Researcher: The target is small ribosomal subunit protein bS20 from Bacteroidota: MHNKYYAKTTRNAIKALRNTTDKSAAEALLPKVSSMLDKLAKVKIIHANKAANLKSGIAAYVSKLA

The starting antibody Fv, with heavy (HC) and light (LC) chains each numbered sequentially, is: VH: QVQLVQSGAEVKKPGASVKVSCKASGYTFTRYYINWVRQATGQGLEWMGWMDPDFDDTGYAQKFQGRVTMTRNTSISTAYMELSSLRSEDTAVYYCAREMLTVSLHGDNPLDVWGQGTTVTVSS VL: QSVLTQPPSVSAAPGQKVTISCSGSSSNIGDNGVYWYQQLPGTAPKLLIYSNNKRPSGIPDRFSGSKSGTSATLGITGLQTGDEADYYCGTDEPSENGKQVFGGGTKLTVL

Modeller: Every structure and outcome here is a computed prediction, with no binding measurements behind it.

Researcher: HC Ser104, in CDR-H3, only grazes target Thr9, Lys32 and Met36. Does HC S104Y improve binding over the starting design, our incumbent?

Modeller: No, predicted binding declines. The tyrosine finds no lasting partner. HC Val103 loses its packing against target Ala13, Leu29 and Lys32, while HC Leu105 picks up Ala13 and Lys32, suggesting that the bulky ring rearranges the loop unfavorably.

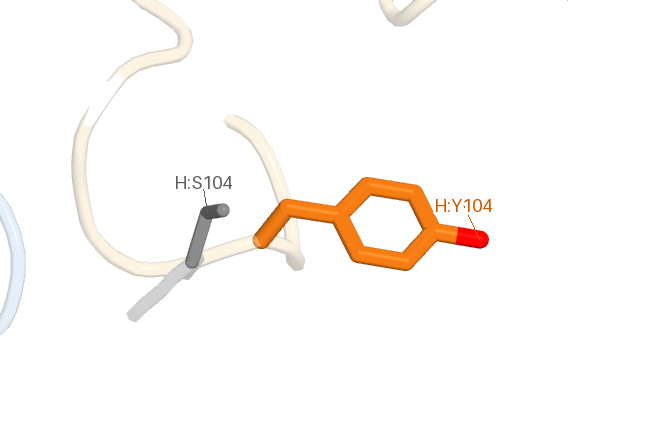
HC S104Y with the old binder laid onto the new pose, old side chain gray and new orange; target residues, blue in close-ups, are too distant to appear. These views use one predicted model apiece and draw its polar contacts as dashes; the text counts only contacts that most of the models share.

Researcher: Evaluate HC Y32L against the incumbent. This CDR-H1 tyrosine brushes target Asn19.

Modeller: It probably underperforms. Leucine makes no stable contact, and HC Tyr33, Asp54 and Val103 lose interactions with the target's Lys8 backbone, Lys15 and Lys32, respectively. The original ring may brace the surrounding loops.

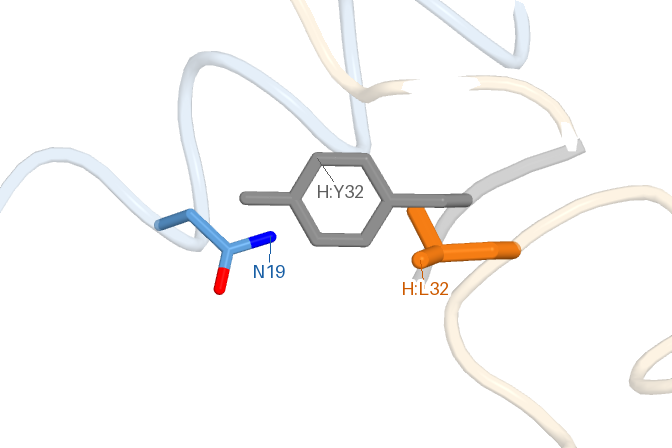
HC Y32L beside target Asn19.

Researcher: HC Leu101 rests against target Lys15, Ala16 and Asn19, while LC Gly98 in CDR-L3 hardly reaches target Tyr5. Should I expect HC L101F/LC G98W to boost binding?

Modeller: No, expect a decline. The phenylalanine trades target Asn19 for Asn12. The tryptophan lies against target Tyr5 and Lys8 and hydrogen-bonds to the Tyr5 backbone, but LC Asp92 loses its hold on that tyrosine. The larger rings may displace useful contacts, though neither can be blamed individually.

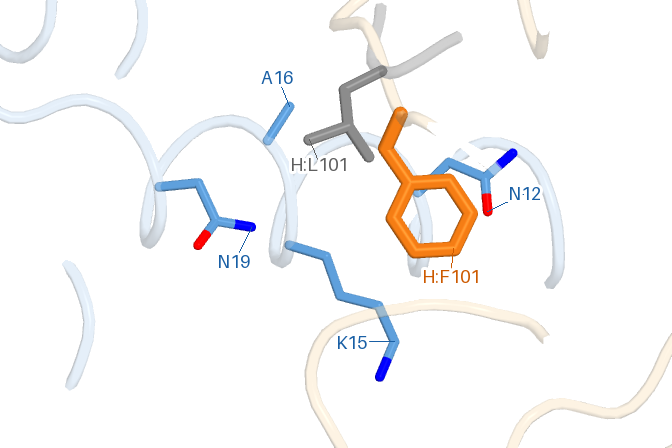
HC L101F with target Asn12, Lys15, Ala16 and Asn19.

Researcher: HC Asp54 in CDR-H2 forms a salt bridge with target Lys15, and LC Pro94 sits against target His2 and Tyr5. Is HC D54E/LC P94Y expected to keep, gain or lose binding?

Modeller: It is predicted to lose binding. The glutamate pairs with target Lys15 and Arg18, and the tyrosine contacts target Tyr5 and Tyr6, hydrogen-bonding to the latter. However, LC Asp92 again lets go of target Tyr5, and HC Tyr33 loses its bond to target Arg11. Those losses may outweigh the gains.

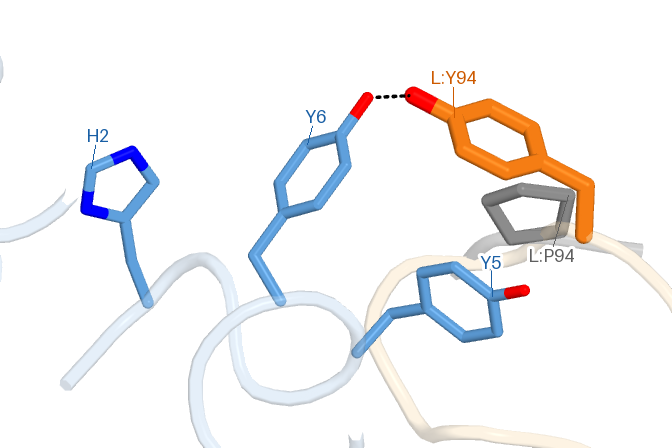
LC P94Y with target His2, Tyr5 and Tyr6.

Researcher: HC Asn109 in CDR-H3 hydrogen-bonds to target Asn12. Does HC N109S improve binding over the incumbent?

Modeller: Yes, predicted binding improves, and this design becomes the incumbent. Serine gives up that bond and only skims target Lys8, so the contacts don't explain the gain. A smaller side chain may simply fit the loop better.

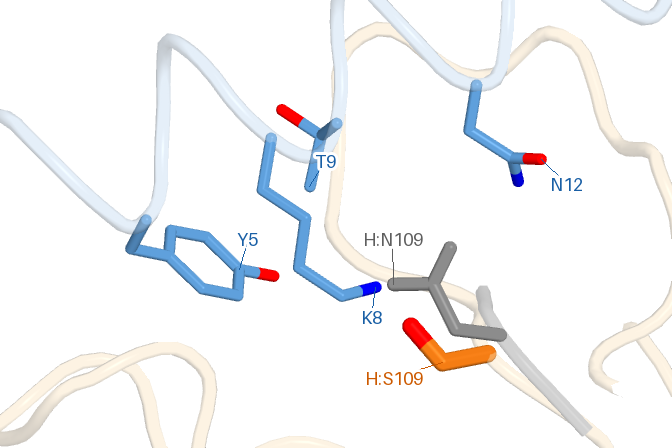
HC N109S with target Tyr5, Lys8, Thr9 and Asn12.

Researcher: Evaluate HC S104I against this incumbent, where the serine just brushes target Met36.

Modeller: It probably underperforms. Isoleucine finds no steady contact, and HC Val103 comes away from target Val33, although HC Ser109 gains a hydrogen bond to target Lys8. As with tyrosine, extra bulk here seems to disturb the neighboring valine.

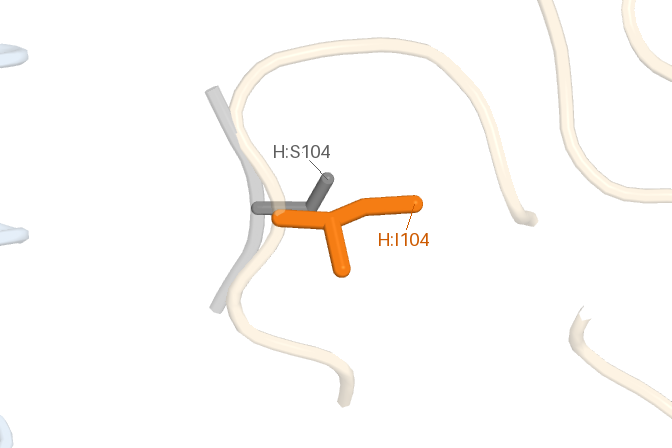
HC S104I, with no target residue near enough to draw.

Researcher: LC Asp92 in CDR-L3 hydrogen-bonds to target Tyr5 and packs against it. Should I expect a boost from LC D92E?

Modeller: No, expect a large decline. Glutamate keeps the packing but loses the hydrogen bond. HC Trp50 also leaves target Lys4, while LC Glu96 gains a backbone bond to target Tyr5. The charge is unchanged, so the extra length probably misplaces the carboxylate.

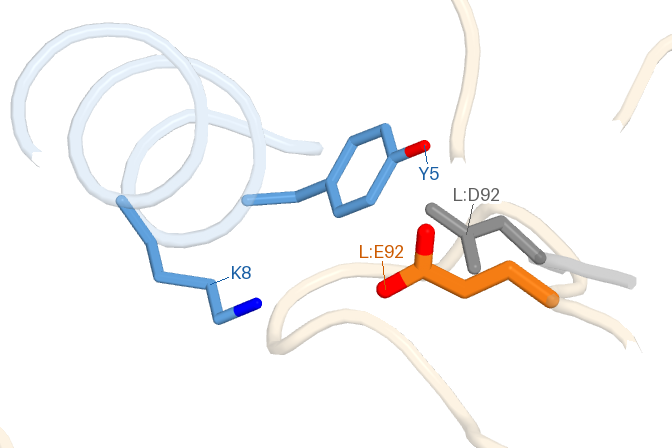
LC D92E with target Tyr5 and Lys8.

Researcher: HC Pro110 in CDR-H3 has no persistent target contact. Does HC P110A keep, gain or lose binding?

Modeller: It is predicted to gain, and becomes the incumbent. Alanine makes no steady contact either, but HC Ser109 now hydrogen-bonds to target Lys8. Removing proline's backbone constraint may let the loop settle. That bond also appears with HC S104I, so it cannot guarantee a gain.

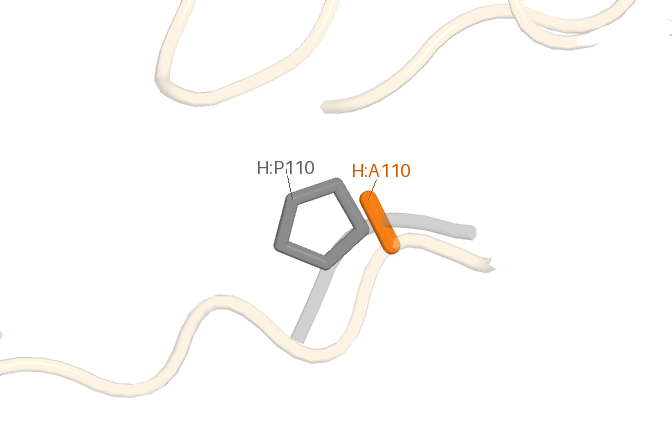
HC P110A, with no target residue within drawing distance.

Researcher: The backbone of LC Glu96 hydrogen-bonds to the backbone of target Lys4 and Tyr5. Does LC E96D improve on the incumbent?

Modeller: No, predicted binding is on a par, so the incumbent stays. Aspartate retains the bond to target Tyr5, though not to Lys4. With contact running through the backbone, the acid's length probably matters little.

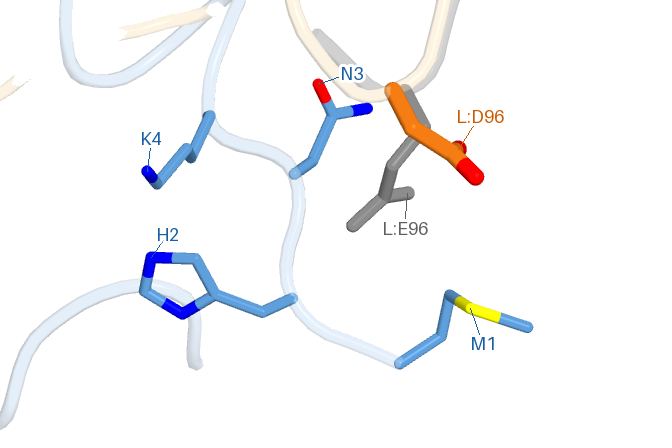
LC E96D with target Met1, His2, Asn3 and Lys4.

Researcher: Evaluate HC Y33F/LC E96D. HC Tyr33 in CDR-H1 lies against target Lys8 and Lys15, hydrogen-bonding to the target's Arg11 and Lys8 backbone. LC Glu96 makes the backbone bonds just described.

Modeller: It probably outperforms the incumbent, and both replacements are carried forward. Phenylalanine gives up the hydrogen bonds and nestles among target Lys8, Arg11, Asn12 and Lys15, while LC Asp96 keeps the backbone bonds. Since LC E96D alone is neutral, HC Y33F likely drives the gain, perhaps because the ring seats better without its hydroxyl.

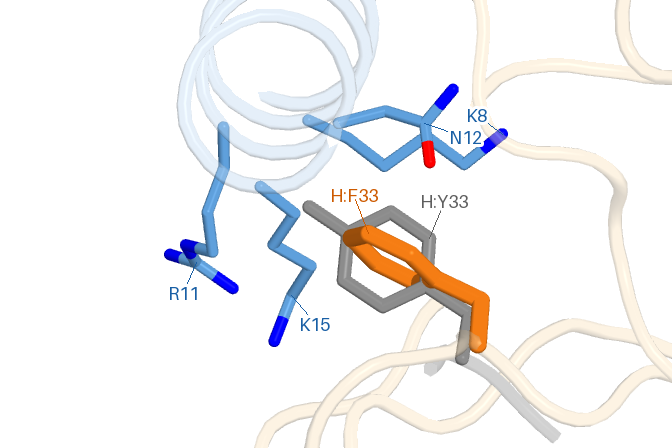
HC Y33F with target Lys8, Arg11, Asn12 and Lys15.

Researcher: LC Pro94 still rests on target His2 and Tyr5. Should I expect LC P94G to boost binding?

Modeller: No, expect a decline. Glycine offers only a backbone hydrogen bond to target His2, and LC Asp96 loses its bond to target Lys4. Proline probably supplies both a compact packing surface and a useful loop shape.

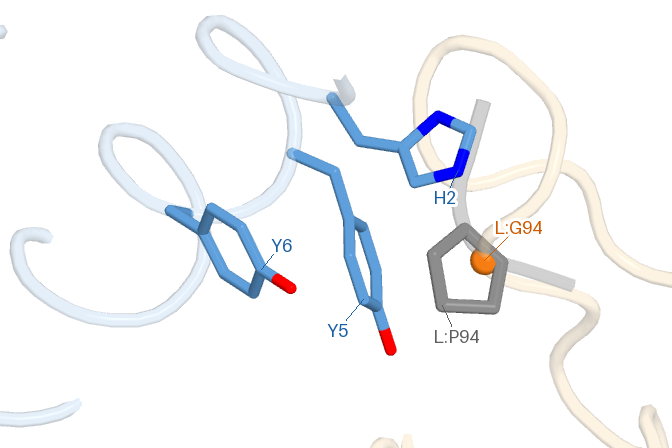
LC P94G with target His2, Tyr5 and Tyr6.

Researcher: HC Leu101 covers target Lys15, Ala16 and Asn19, and LC Asp96 pairs with the backbone of target Lys4 and Tyr5. Does HC L101Q/LC D96F keep, gain or lose binding?

Modeller: It is predicted to lose heavily. Glutamine preserves the packing and adds a hydrogen bond to target Asn19, but HC Thr102 loses one to target Asn12. The phenylalanine abandons the backbone pairing and merely grazes target His2. That loss is a plausible cause, though neither replacement is isolated.

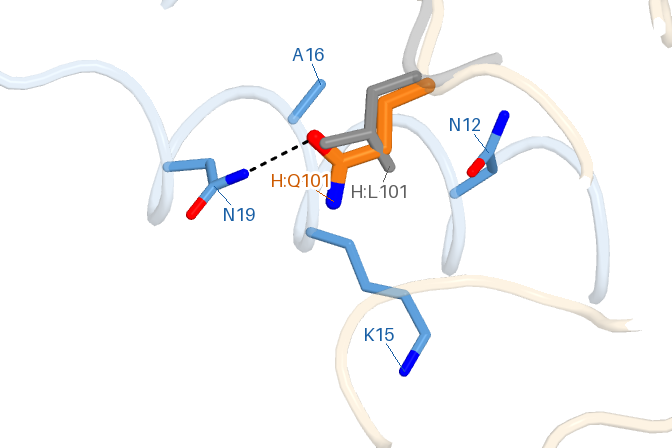
HC L101Q with target Asn12, Lys15, Ala16 and Asn19.

Researcher: HC Phe55 in CDR-H2 leans on target Arg11, and HC Glu99 in CDR-H3 forms a salt bridge with target Lys8. Does HC F55L/E99Q improve binding?

Modeller: No, modelled binding is about level, and the incumbent stays. Leucine still meets target Arg11 and glutamine hydrogen-bonds to target Lys8, although HC Asp54 loses its bridge to target Lys15. Each new side chain seems an adequate stand-in.

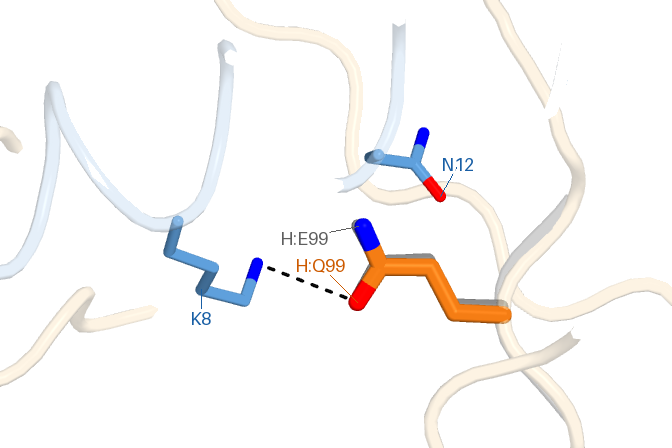
HC E99Q with target Lys8 and Asn12.

Researcher: Evaluate HC L105P. This CDR-H3 leucine lies against target Met36.

Modeller: It probably matches the incumbent, which is retained. Proline scarcely reaches that methionine, suggesting that this hydrophobic contact contributes little.

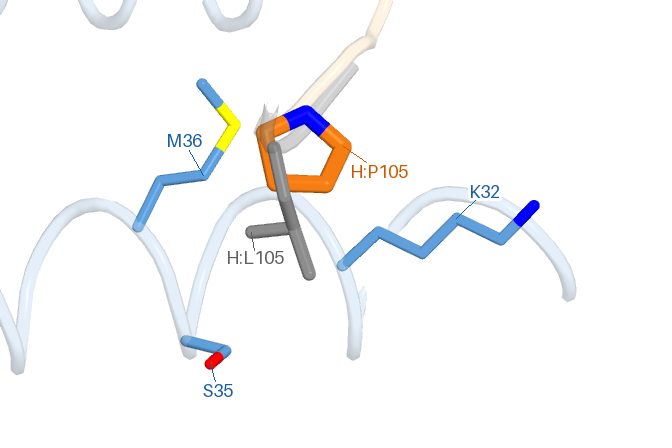
HC L105P with target Lys32, Ser35 and Met36.

Researcher: HC Glu99 pairs with target Lys8, while LC Asn97 lightly touches target Lys4 and Tyr5. Should I expect a boost from HC E99Q/LC N97G?

Modeller: No, expect a decline. Glutamine again hydrogen-bonds to target Lys8, the glycine just brushes target Met1, and LC Asp96 loses its backbone bond to target Lys4. Since HC E99Q is tolerated alongside HC F55L, a loosened CDR-L3 is a reasonable but unconfirmed explanation.

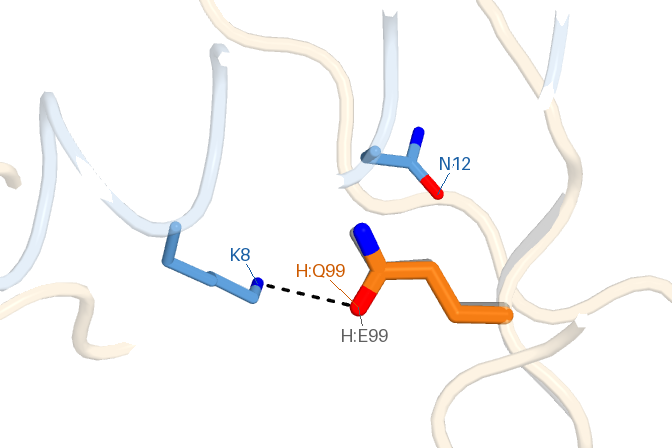
HC E99Q beside target Lys8 and Asn12.

Researcher: HC Arg31 hydrogen-bonds to target Asn19, and HC Asp52 forms salt bridges with target Arg11 and Lys15. Does HC R31W/D52Y keep, gain or lose binding?

Modeller: A large loss is predicted. Neither aromatic residue holds a contact, and the pose shifts. HC Thr30 and Phe33 lose target Lys15, and HC Thr102 loses target Asn12. Removing an acid from this basic patch is probably costly, but the replacements' effects cannot be separated.

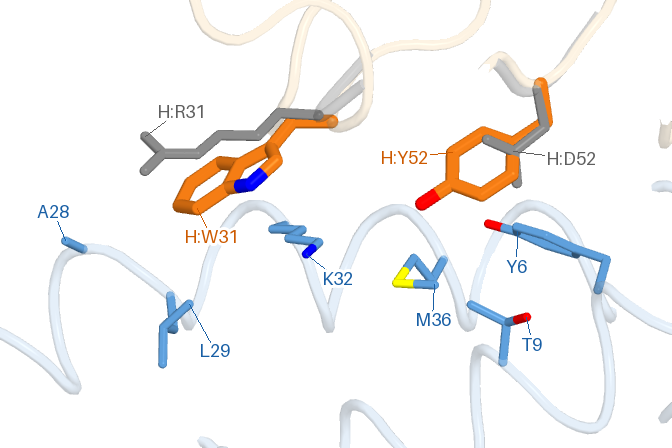
HC R31W/D52Y with the old binder laid onto the new pose, showing target Tyr6, Thr9, Ala28, Leu29, Lys32 and Met36.

Researcher: Does HC E99D, which shortens the acid paired with target Lys8, improve binding over the incumbent?

Modeller: No, predicted binding declines sharply. The complex cannot be placed reliably, so its contacts are unknown. Glutamine, of similar length to glutamate, still reaches target Lys8, which suggests that reach matters more than charge here.

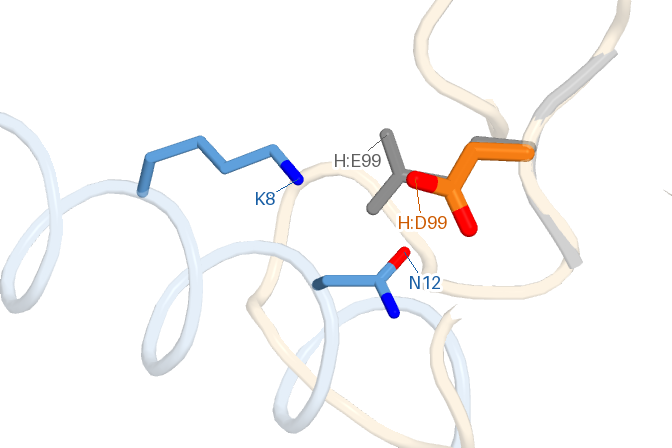
HC E99D laid onto the earlier design's pose, with target Lys8 and Asn12.

Researcher: Evaluate HC F55E, which replaces the ring resting on target Arg11.

Modeller: It probably matches the incumbent and is not adopted. Glutamate lies along target Arg11 without forming a salt bridge, and HC Asp54 loses its bridge to target Lys15. As with leucine, packing here apparently needs no ring.

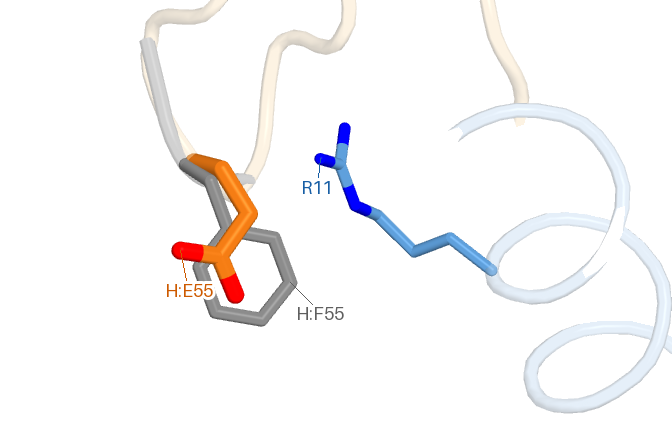
HC F55E beside target Arg11.

Researcher: Which design is best overall?

Modeller: The one carrying HC Y33F/N109S/P110A and LC E96D. It is predicted to bind far better than the start, with a confidently modelled interface: VH: QVQLVQSGAEVKKPGASVKVSCKASGYTFTRYFINWVRQATGQGLEWMGWMDPDFDDTGYAQKFQGRVTMTRNTSISTAYMELSSLRSEDTAVYYCAREMLTVSLHGDSALDVWGQGTTVTVSS VL: QSVLTQPPSVSAAPGQKVTISCSGSSSNIGDNGVYWYQQLPGTAPKLLIYSNNKRPSGIPDRFSGSKSGTSATLGITGLQTGDEADYYCGTDEPSDNGKQVFGGGTKLTVL

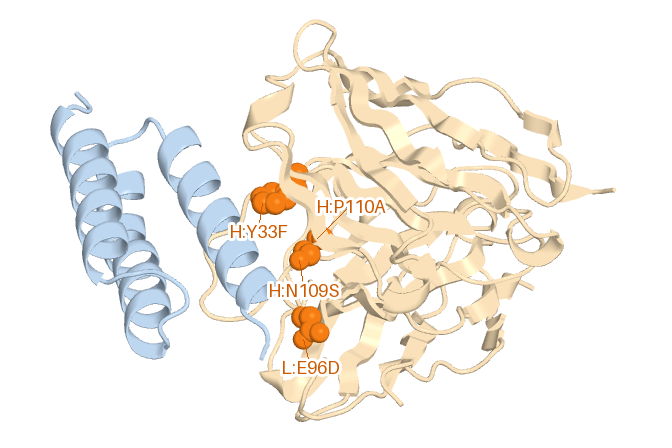
The whole final complex, target pale blue and binder pale orange, with side chains that differ from the start as orange spheres.

Researcher: What does this target want from a binder?

Modeller: The predictions favor acids and aromatic rings along the target's basic helical face of Lys4, Lys8, Arg11 and Lys15. HC Asp52, Asp54, Asp57 and Glu99 supply salt bridges, while HC Phe33 and Trp50 supply packing. HC Leu101 and Val103 add aliphatic contacts around target Ala16 and Leu29, respectively. Near target Tyr5, the predictions favor a short acid at LC 92, proline at LC 94 and intact backbone pairing at LC 96, where either acid serves.

In CDR-H3, they favor small residues at HC 104, 109 and 110, while HC 105 appears tolerant, as does HC 55 in CDR-H2. They argue against shortening HC Glu99, lengthening LC Asp92, swapping HC Tyr32 for leucine, or adding bulk that wins new contacts at the expense of existing ones.